A binder for this site on the STAS/SEC14 domain-containing protein of Marinifaba aquimaris faced a problem of mixed chemistry. Across the target's helices and loops, oily side chains lay among glutamates, amides and hydroxyls. Covering the oily groups is generally favorable, but polar groups lose water when covered and need new partners. All structures and binding outcomes here were computed, and none was measured.

Target sequence: MTTHTLSFGTITLLQKDIAEVIVNDGVEMNLEMVETYHQFLLENMPESFSLLINKKNAYTYSFEAQLQLATLTQINSMAVLVYSNISAAATKNLATMPRAIPWKLEVFNDRKNAIKWLQKKQNYTN

Starting minibinder, 63 residues: MKESERKELEEILKGYRRQIEEAEKFIERLGENPESRYDEKSIVRQYMRQIRKSIREFLKFLN

Structure prediction before any mutation:
Amino acid sequence: MTTHTLSFGTITLLQKDIAEVIVNDGVEMNLEMVETYHQFLLENMPESFSLLINKKNAYTYSFEAQLQLATLTQINSMAVLVYSNISAAATKNLATMPRAIPWKLEVFNDRKNAIKWLQKKQNYTN
Amino acid sequence: MKESERKELEEILKGYRRQIEEAEKFIERLGENPESRYDEKSIVRQYMRQIRKSIREFLKFLN
């Protein structure tokens, strides 16, 4: 299991086509950080991949960063692991923001279930 | 409501209010640029409506 450290958090390759993202506590993600995050994914993941968004830390997005977040067509699905009902509600509100193509996103409070769901969504032929 | 949940909620609301301020400035810059695309303003306004809706929903938790 390989973990890569970026200025705003870590990305851990759980398997070839699934990565776990943890943003550092107190970070406000700006547009430059989102661009760095997307570039890392494009360089290190295959043409189709899925993400485990682990919200163990509290973080926010600037308006422009939120507009650009997760717009890569290579992202197949996102499982968001939350640790409170407040975080779950905030994640669901983020998922309802207007987009050309809706995110394939599900909220989880159990890491094993989140990973199992991502594996099922990612297809056997990655 | 537990204190940890109240603190988390207050930080979320603070973030949403900041996002509204940033979005208002973003729309102003779009209006000043004659090359601005019409659909960009519409998308940002839809985003702001969703943020305002989220603020209203989260304010109910502070009761």
């Amino acid at each position: 299991m390989t973990t890569h450290t970026l200025s705003f958090g870590t990305i851990t390759l759980l398997q070839k086509d699934i990565a776990e993202v943890i943003v550092n506590d107190g970070v406000e993600m700006n547009l430059e950080m989102v661009e760095t995050y997307h570039q890392f994914l494009l360089e290190n993941m295959p043409e189709s991949f899925s993400l485990l968004i682990n919200k163990k830390n509290a973080y926010t997005y600037s308006f422009e960063a939120q507009l650009q977040l997760a717009t890569l067509t290579q992202i197949n699905s996102m499982a968001v692991l939350v640790y409170s009902n407040i975080s779950a509600a905030a994640t669901k509100n983020l998922a309802t923001m207007p987009r050309a193509i809706p995110w394939k996103l599900e909220v989880f409070n159990d890491r094993k279930n989140a990973i199992k769901w991502l594996q099922k969504k990612q297809n056997y032929t990655n | 409501m537990k204190e940890s949940e109240r603190k988390e909620l207050e930080e979320i609301l603070k973030g949403y209010r900041r996002q509204i301020e940033e979005a208002e400035k973003f729309i102003e810059r779009l209006g000043e640029n004659p090359e601005s695309r019409y659909d960009e303003k519409s998308i940002v306004r839809q985003y702001m409506r969703q943020i305002r809706k989220s603020i209203r929903e989260f304010l109910k938790f502070l009761n």

In the starting model, both binder helices surrounded target Phe63, using Gln19, Glu22, Ala23 and Phe26 from the first and Val44 and Tyr47 from the second. Other contacts reached the target helix bearing Ile86 and Asn93. Each candidate was made from the best design so far, the template, and compared with it.

## Candidate 1

A first look at E8M/A23L predicted much weaker binding. In the first helix, Glu8 had hydrogen-bonded to target Ser84 and rested against Ile86, while Ala23 touched target Phe63. Methionine cannot replace that hydrogen bond, and leucine may have crowded the ring, but the complex was too uncertain to show either effect.

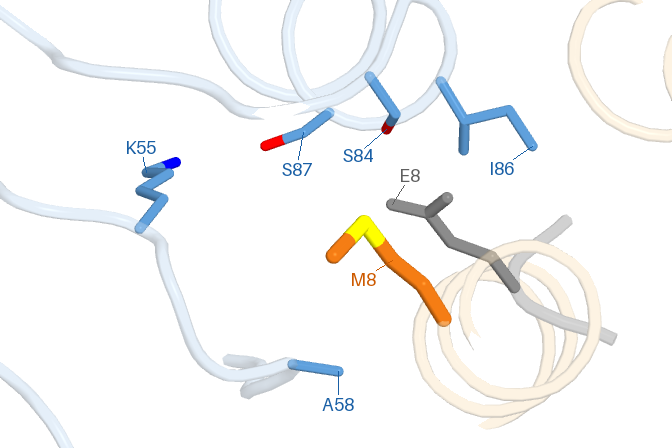
E8M near target Ser84 and Ile86, with the old side chain gray, the new one orange and target residues blue. Throughout, dashed lines are the polar contacts of just the one model drawn; only those that persist from model to model count as bonds in the text.

## Candidate 2

The prediction for S54F/E57Q was that it helped binding. In the second helix, Ser54 had hydrogen-bonded to target Asn93. Phe54 instead lay against target Asn93 and Met97, while Gln57 supplied a hydrogen bond to Asn93, which Glu57 had only grazed. The pair plausibly buried more surface while keeping that amide satisfied. It became the template.

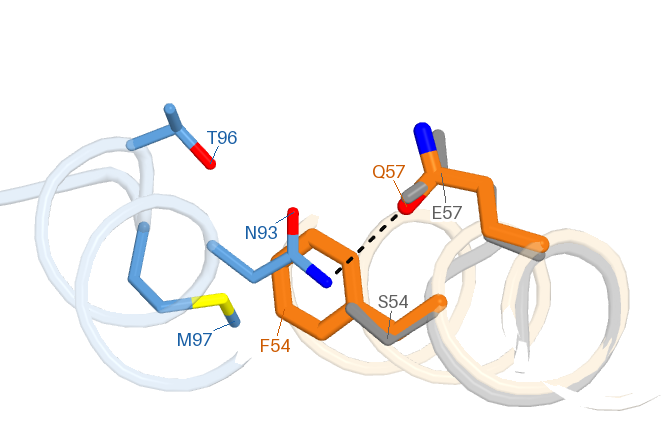
S54F/E57Q beside target Asn93, Thr96 and Met97.

## Candidate 3

In the modelled complex, R18K/Q46R/F54H/Q57E was a strongly affinity-reducing change. Lys18 kept the salt bridge to target Glu28, and Arg46 stayed against target Pro98. His54 retained the phenylalanine's neighbors and added a hydrogen bond to target Thr96, but Glu57 lost the one to Asn93. That loss, or the cost of burying a more polar ring, may have outweighed the gain.

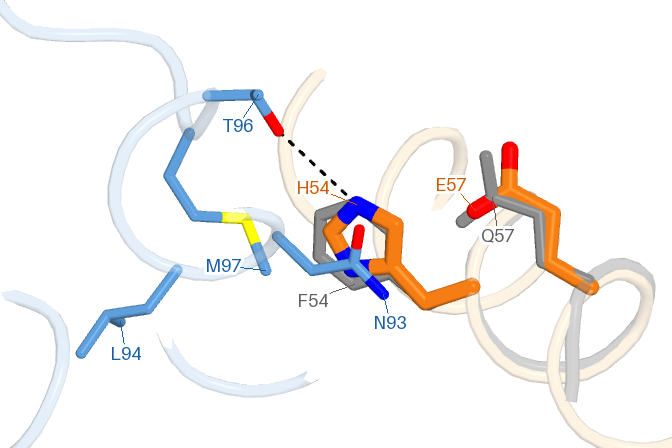
F54H/Q57E with target Asn93, Thr96 and Met97.

## Candidate 4

For E5F/E22D/R29N, predicted affinity decreased sharply relative to the template. Along the first helix, Glu5 had touched target Ile86, Glu22 had hydrogen-bonded to the backbone of target Phe63, and Arg29 had skimmed target Glu64. The shorter aspartate might not reach that backbone, although no reliable arrangement emerged to check this.

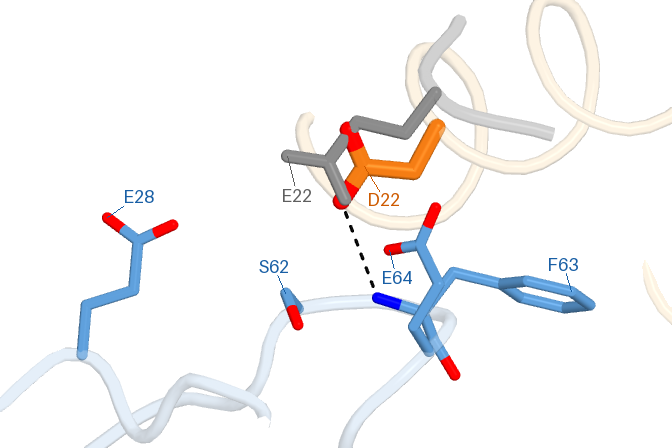
E22D near target Glu28, Ser62 and Phe63.

## Candidate 5

With G15S introduced, predicted affinity rose. Gly15, in the first helix, had made no lasting contact, whereas serine rested against target Thr60, and binder Leu9 gained contact with target Ile86. This lone mutation probably filled a small gap, and may also have steadied the helix, since glycine is unusually flexible. It was carried forward.

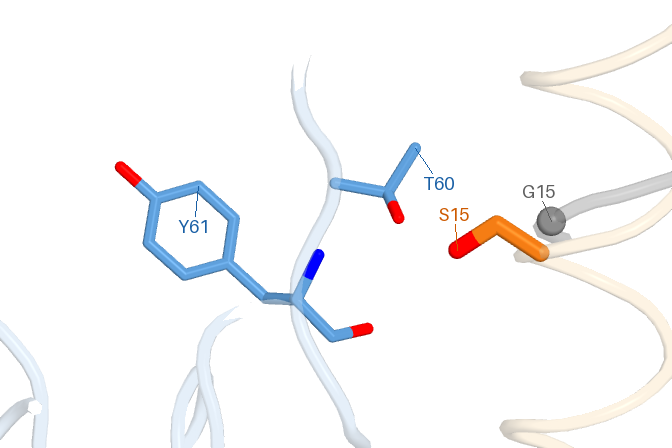
G15S beside target Thr60 and Tyr61.

## Candidate 6

A quick assessment of E11D/S15G/E22P predicted far poorer binding. Asp11, like the glutamate, only brushed target Thr60, and restoring Gly15 loosened the contact there. Pro22 still touched target Phe63 but lost the hydrogen bond to its backbone and the contact with Ser62. Proline may also have distorted the first helix, since binder Gln19, Phe26 and Arg29 all lost interactions.

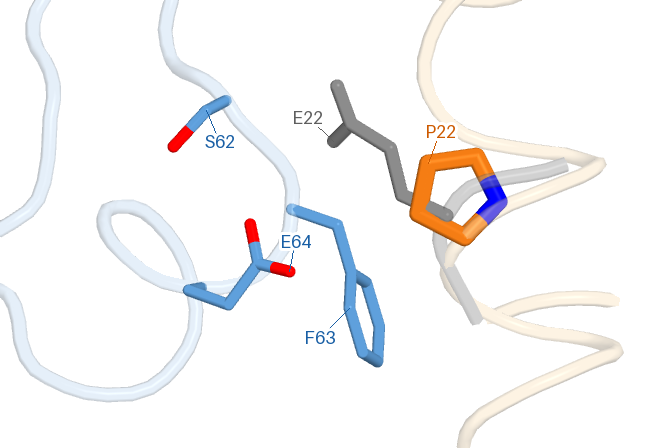
E22P with target Ser62, Phe63 and Glu64.

## Candidate 7

The computed verdict on Q46R was that it hardly mattered for binding. Both side chains at this second-helix position leaned on target Pro98, and the added charge found no partner. Binder Leu9 lost contact with target Ile86, and binder Arg29 its salt bridge to Glu64, without evident cost. The template stayed unchanged.

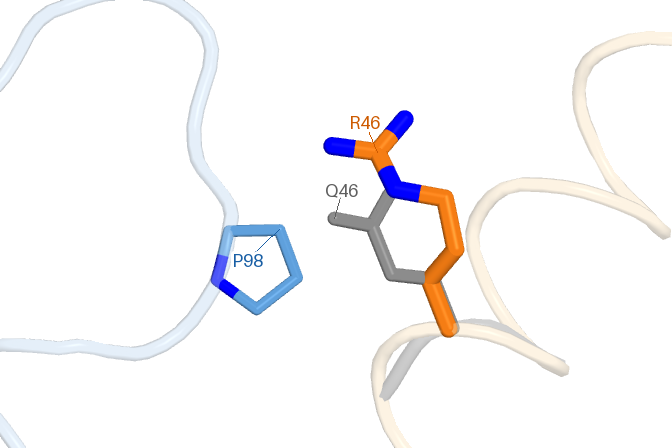
Q46R beside target Pro98.

## Candidate 8

For the binder on its target, L9V/S15P/Y16L was predicted to reduce affinity greatly. Leu9 had contacted target Ile86, Ser15 had met target Thr60, and Tyr16 had grazed target Ala90 and Asn93. The candidate could not be placed with confidence. A mid-helix proline, lacking a backbone hydrogen-bond donor, was a plausible but unproven cause.

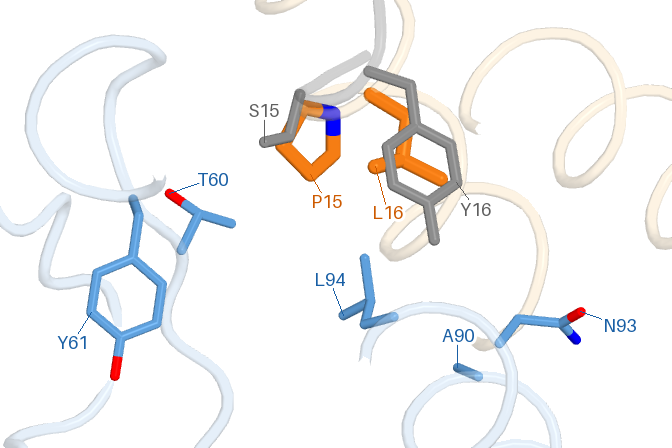
S15P/Y16L near target Thr60, Ala90 and Asn93.

## Candidate 9

Variant E5L/L9R/R18K/F26Y had a computed affinity far below the template's, and no dependable bound structure. Previously, Glu5 and Leu9 had bordered target Ile86, Arg18 had paired with target Glu28, and Phe26 had covered target Phe63 and Glu64. Placing charged Arg9 beside an oily isoleucine could have been costly, though its effect was not isolated.

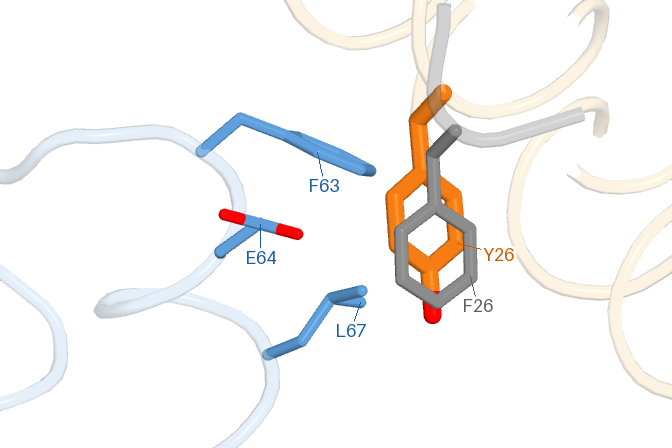
F26Y with target Phe63, Glu64 and Leu67.

## Candidate 10

With Y16F/Q57L introduced, expected affinity fell steeply. Tyr16 had lightly touched target Ala90 and Asn93, and Gln57 had hydrogen-bonded to that asparagine. Both mutations removed polar groups near the amide, perhaps leaving it unpartnered, but the new geometry was too uncertain to tell.

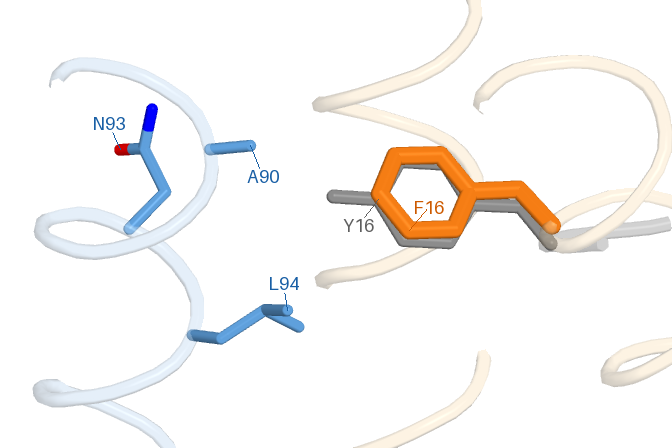
Y16F near target Ala90, Asn93 and Leu94.

## Candidate 11

A pass over E8L/L9A/Y47F predicted substantial harm to binding. Leu8 and Ala9 still touched target Ile86, but the hydrogen bond from Glu8 to target Ser84 was gone. Phe47 kept the tyrosine's contacts with target Phe63, Gln66, Leu67 and Met97 while losing Pro98. New contacts around target Ile86 and Ala90 apparently did not compensate.

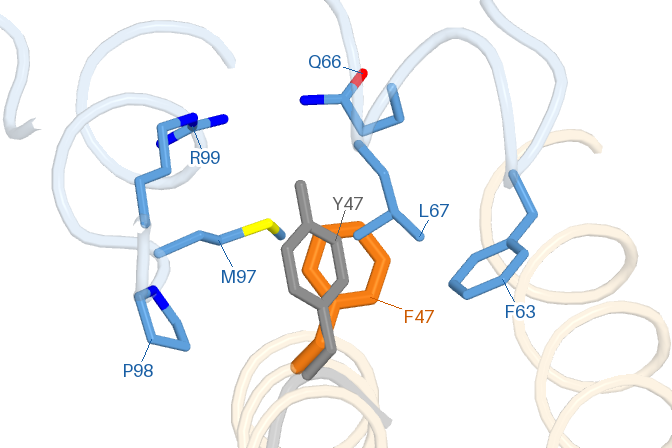
Y47F among target Phe63, Leu67, Met97 and Pro98.

## Candidate 12

The prediction for E5D/E8G/V44L was that it hurt binding badly. Glu5 had been peripheral, but Gly8 removed the side chain that engaged target Ser84 and Ile86. Leu44 added bulk where valine already met target Phe63. Lost anchoring and crowding were both possible, with no trustworthy model to separate them.

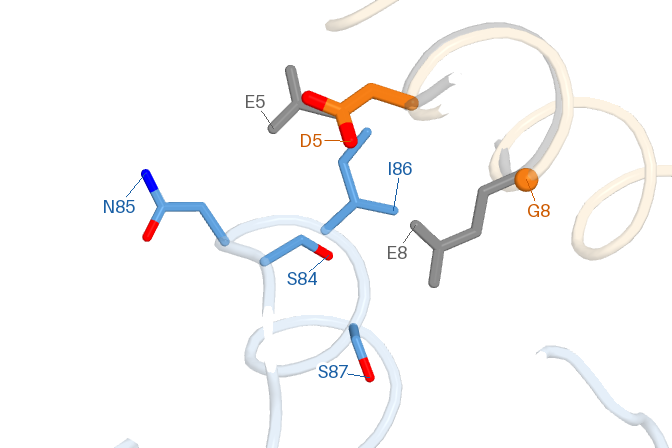
E5D/E8G beside target Ser84, Asn85 and Ile86.

## Candidate 13

In the modelled complex, Q46R/Y47F/I51F was an affinity-enhancing change. Ile51 had scarcely reached target Met97, whereas Phe51 lay against both Met97 and Phe63. Phe47 traded target Gln66 for Arg99, and Arg46 remained on target Pro98. Fuller packing by Phe51 was a likely explanation, since Q46R alone had been neutral, though Phe47 may have contributed. This became the template despite Gln57 losing its hydrogen bond to target Asn93.

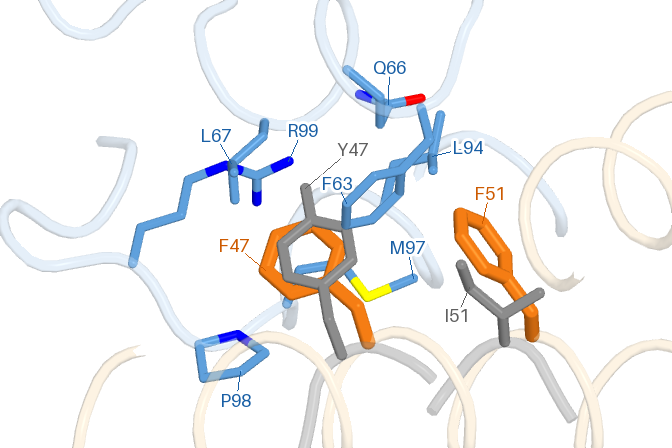
Y47F/I51F among target Phe63, Leu67, Met97 and Arg99.

## Candidate 14

For M1Q/Q19K/F47W/F54L, predicted affinity decreased relative to the template. Position 1 contributed little contact either way. Lys19 kept the hydrogen bond to the backbone of target Tyr61 but left Ser62 and Phe63 for Gln66. Leu54 lost the ring's contacts with target Ala89 and Ala90. These losses may have outweighed Trp47's new hydrogen bond to the backbone of target Pro98.

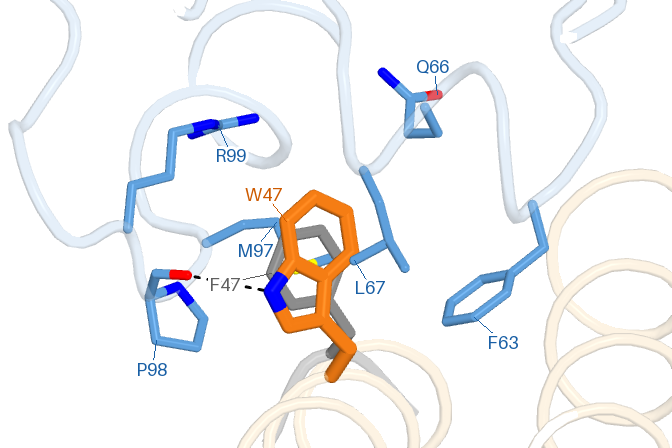
F47W with target Phe63, Gln66 and Pro98.

## Candidate 15

With R29Y/F51H introduced, computed affinity fell. Tyr29 gave up the salt bridge to target Glu64 and found no stable replacement. His51 withdrew from target Phe63 and Met97 and merely brushed Asn93, suggesting that a polar ring suited this oily patch poorly. Either loss could have explained the decline.

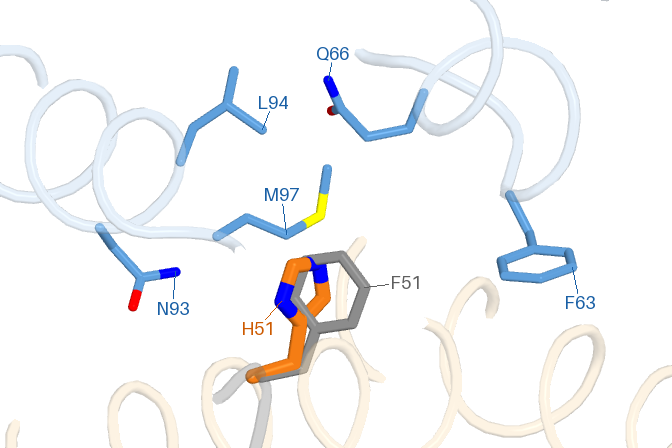
F51H near target Phe63, Asn93 and Met97.

## Candidate 16

A look at K14A/R18K/F26Y/Y38D predicted stronger binding, and it became the template. Lys18 preserved the salt bridge to target Glu28, and Tyr26 preserved contacts with target Phe63, Glu64 and Leu67. Positions 14 and 38 had no steady target contact before or after. Binder Tyr16 gained target Leu94, but the contacts did not clearly explain the improvement. R18K and F26Y had also appeared in candidate 9, so a poor combination need not condemn its members.

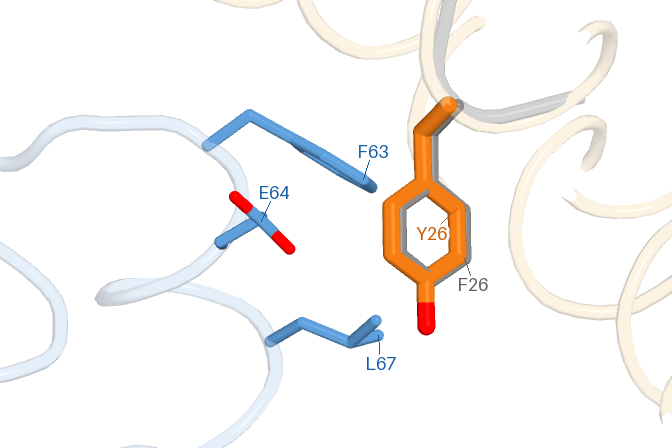
F26Y beside target Phe63, Glu64 and Leu67.

## Candidate 17

The computed verdict on E11L/I12H was little change in binding. Leu11 settled against target Ala58 and Thr60, where glutamate had only grazed Ala58, and His12 kept isoleucine's contact with target Ala90. Losses elsewhere, including binder Tyr16 against target Leu94, may have offset the gains. The mutations were not kept.

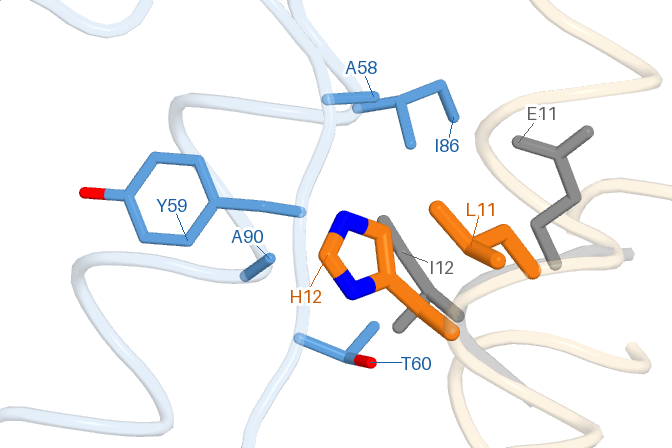
E11L/I12H near target Ala58, Thr60 and Ala90.

## What the predictions favored

Candidate 16 was the best design overall, with a confidently modelled interface and far better predicted binding than the start. It carried K14A/G15S/R18K/F26Y/Y38D/Q46R/Y47F/I51F/S54F/E57Q.

Final sequence: MKESERKELEEILASYRKQIEEAEKYIERLGENPESRDDEKSIVRRFMRQFRKFIRQFLKFLN

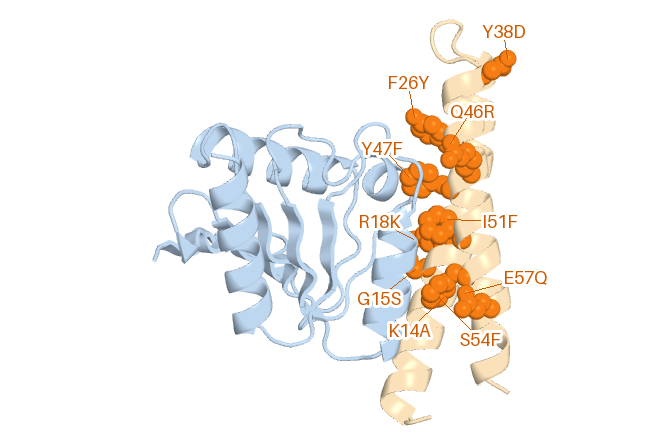
The final complex, with the target pale blue, the binder pale orange and side chains that differ from the start as orange spheres.

The predictions favored aromatic rings at binder positions 26, 47 and 51 around target Phe63, alongside compact Ala23 and Val44. They also favored phenylalanine at 54 against the target helix bearing Asn93, and serine over glycine at 15, the only gain traced to a single mutation.

Around this core, the favored designs kept polar anchors: binder Glu8 to target Ser84, binder Gln19 and Glu22 to the target backbone, and positive side chains at 18 and 29 opposite target Glu28 and Glu64. The changes to avoid, with the caveat that each came with other mutations, were proline in the first helix, replacement of Glu8, Leu9 or Glu22, leucine at 23 or 44, and histidine at 51 or 54.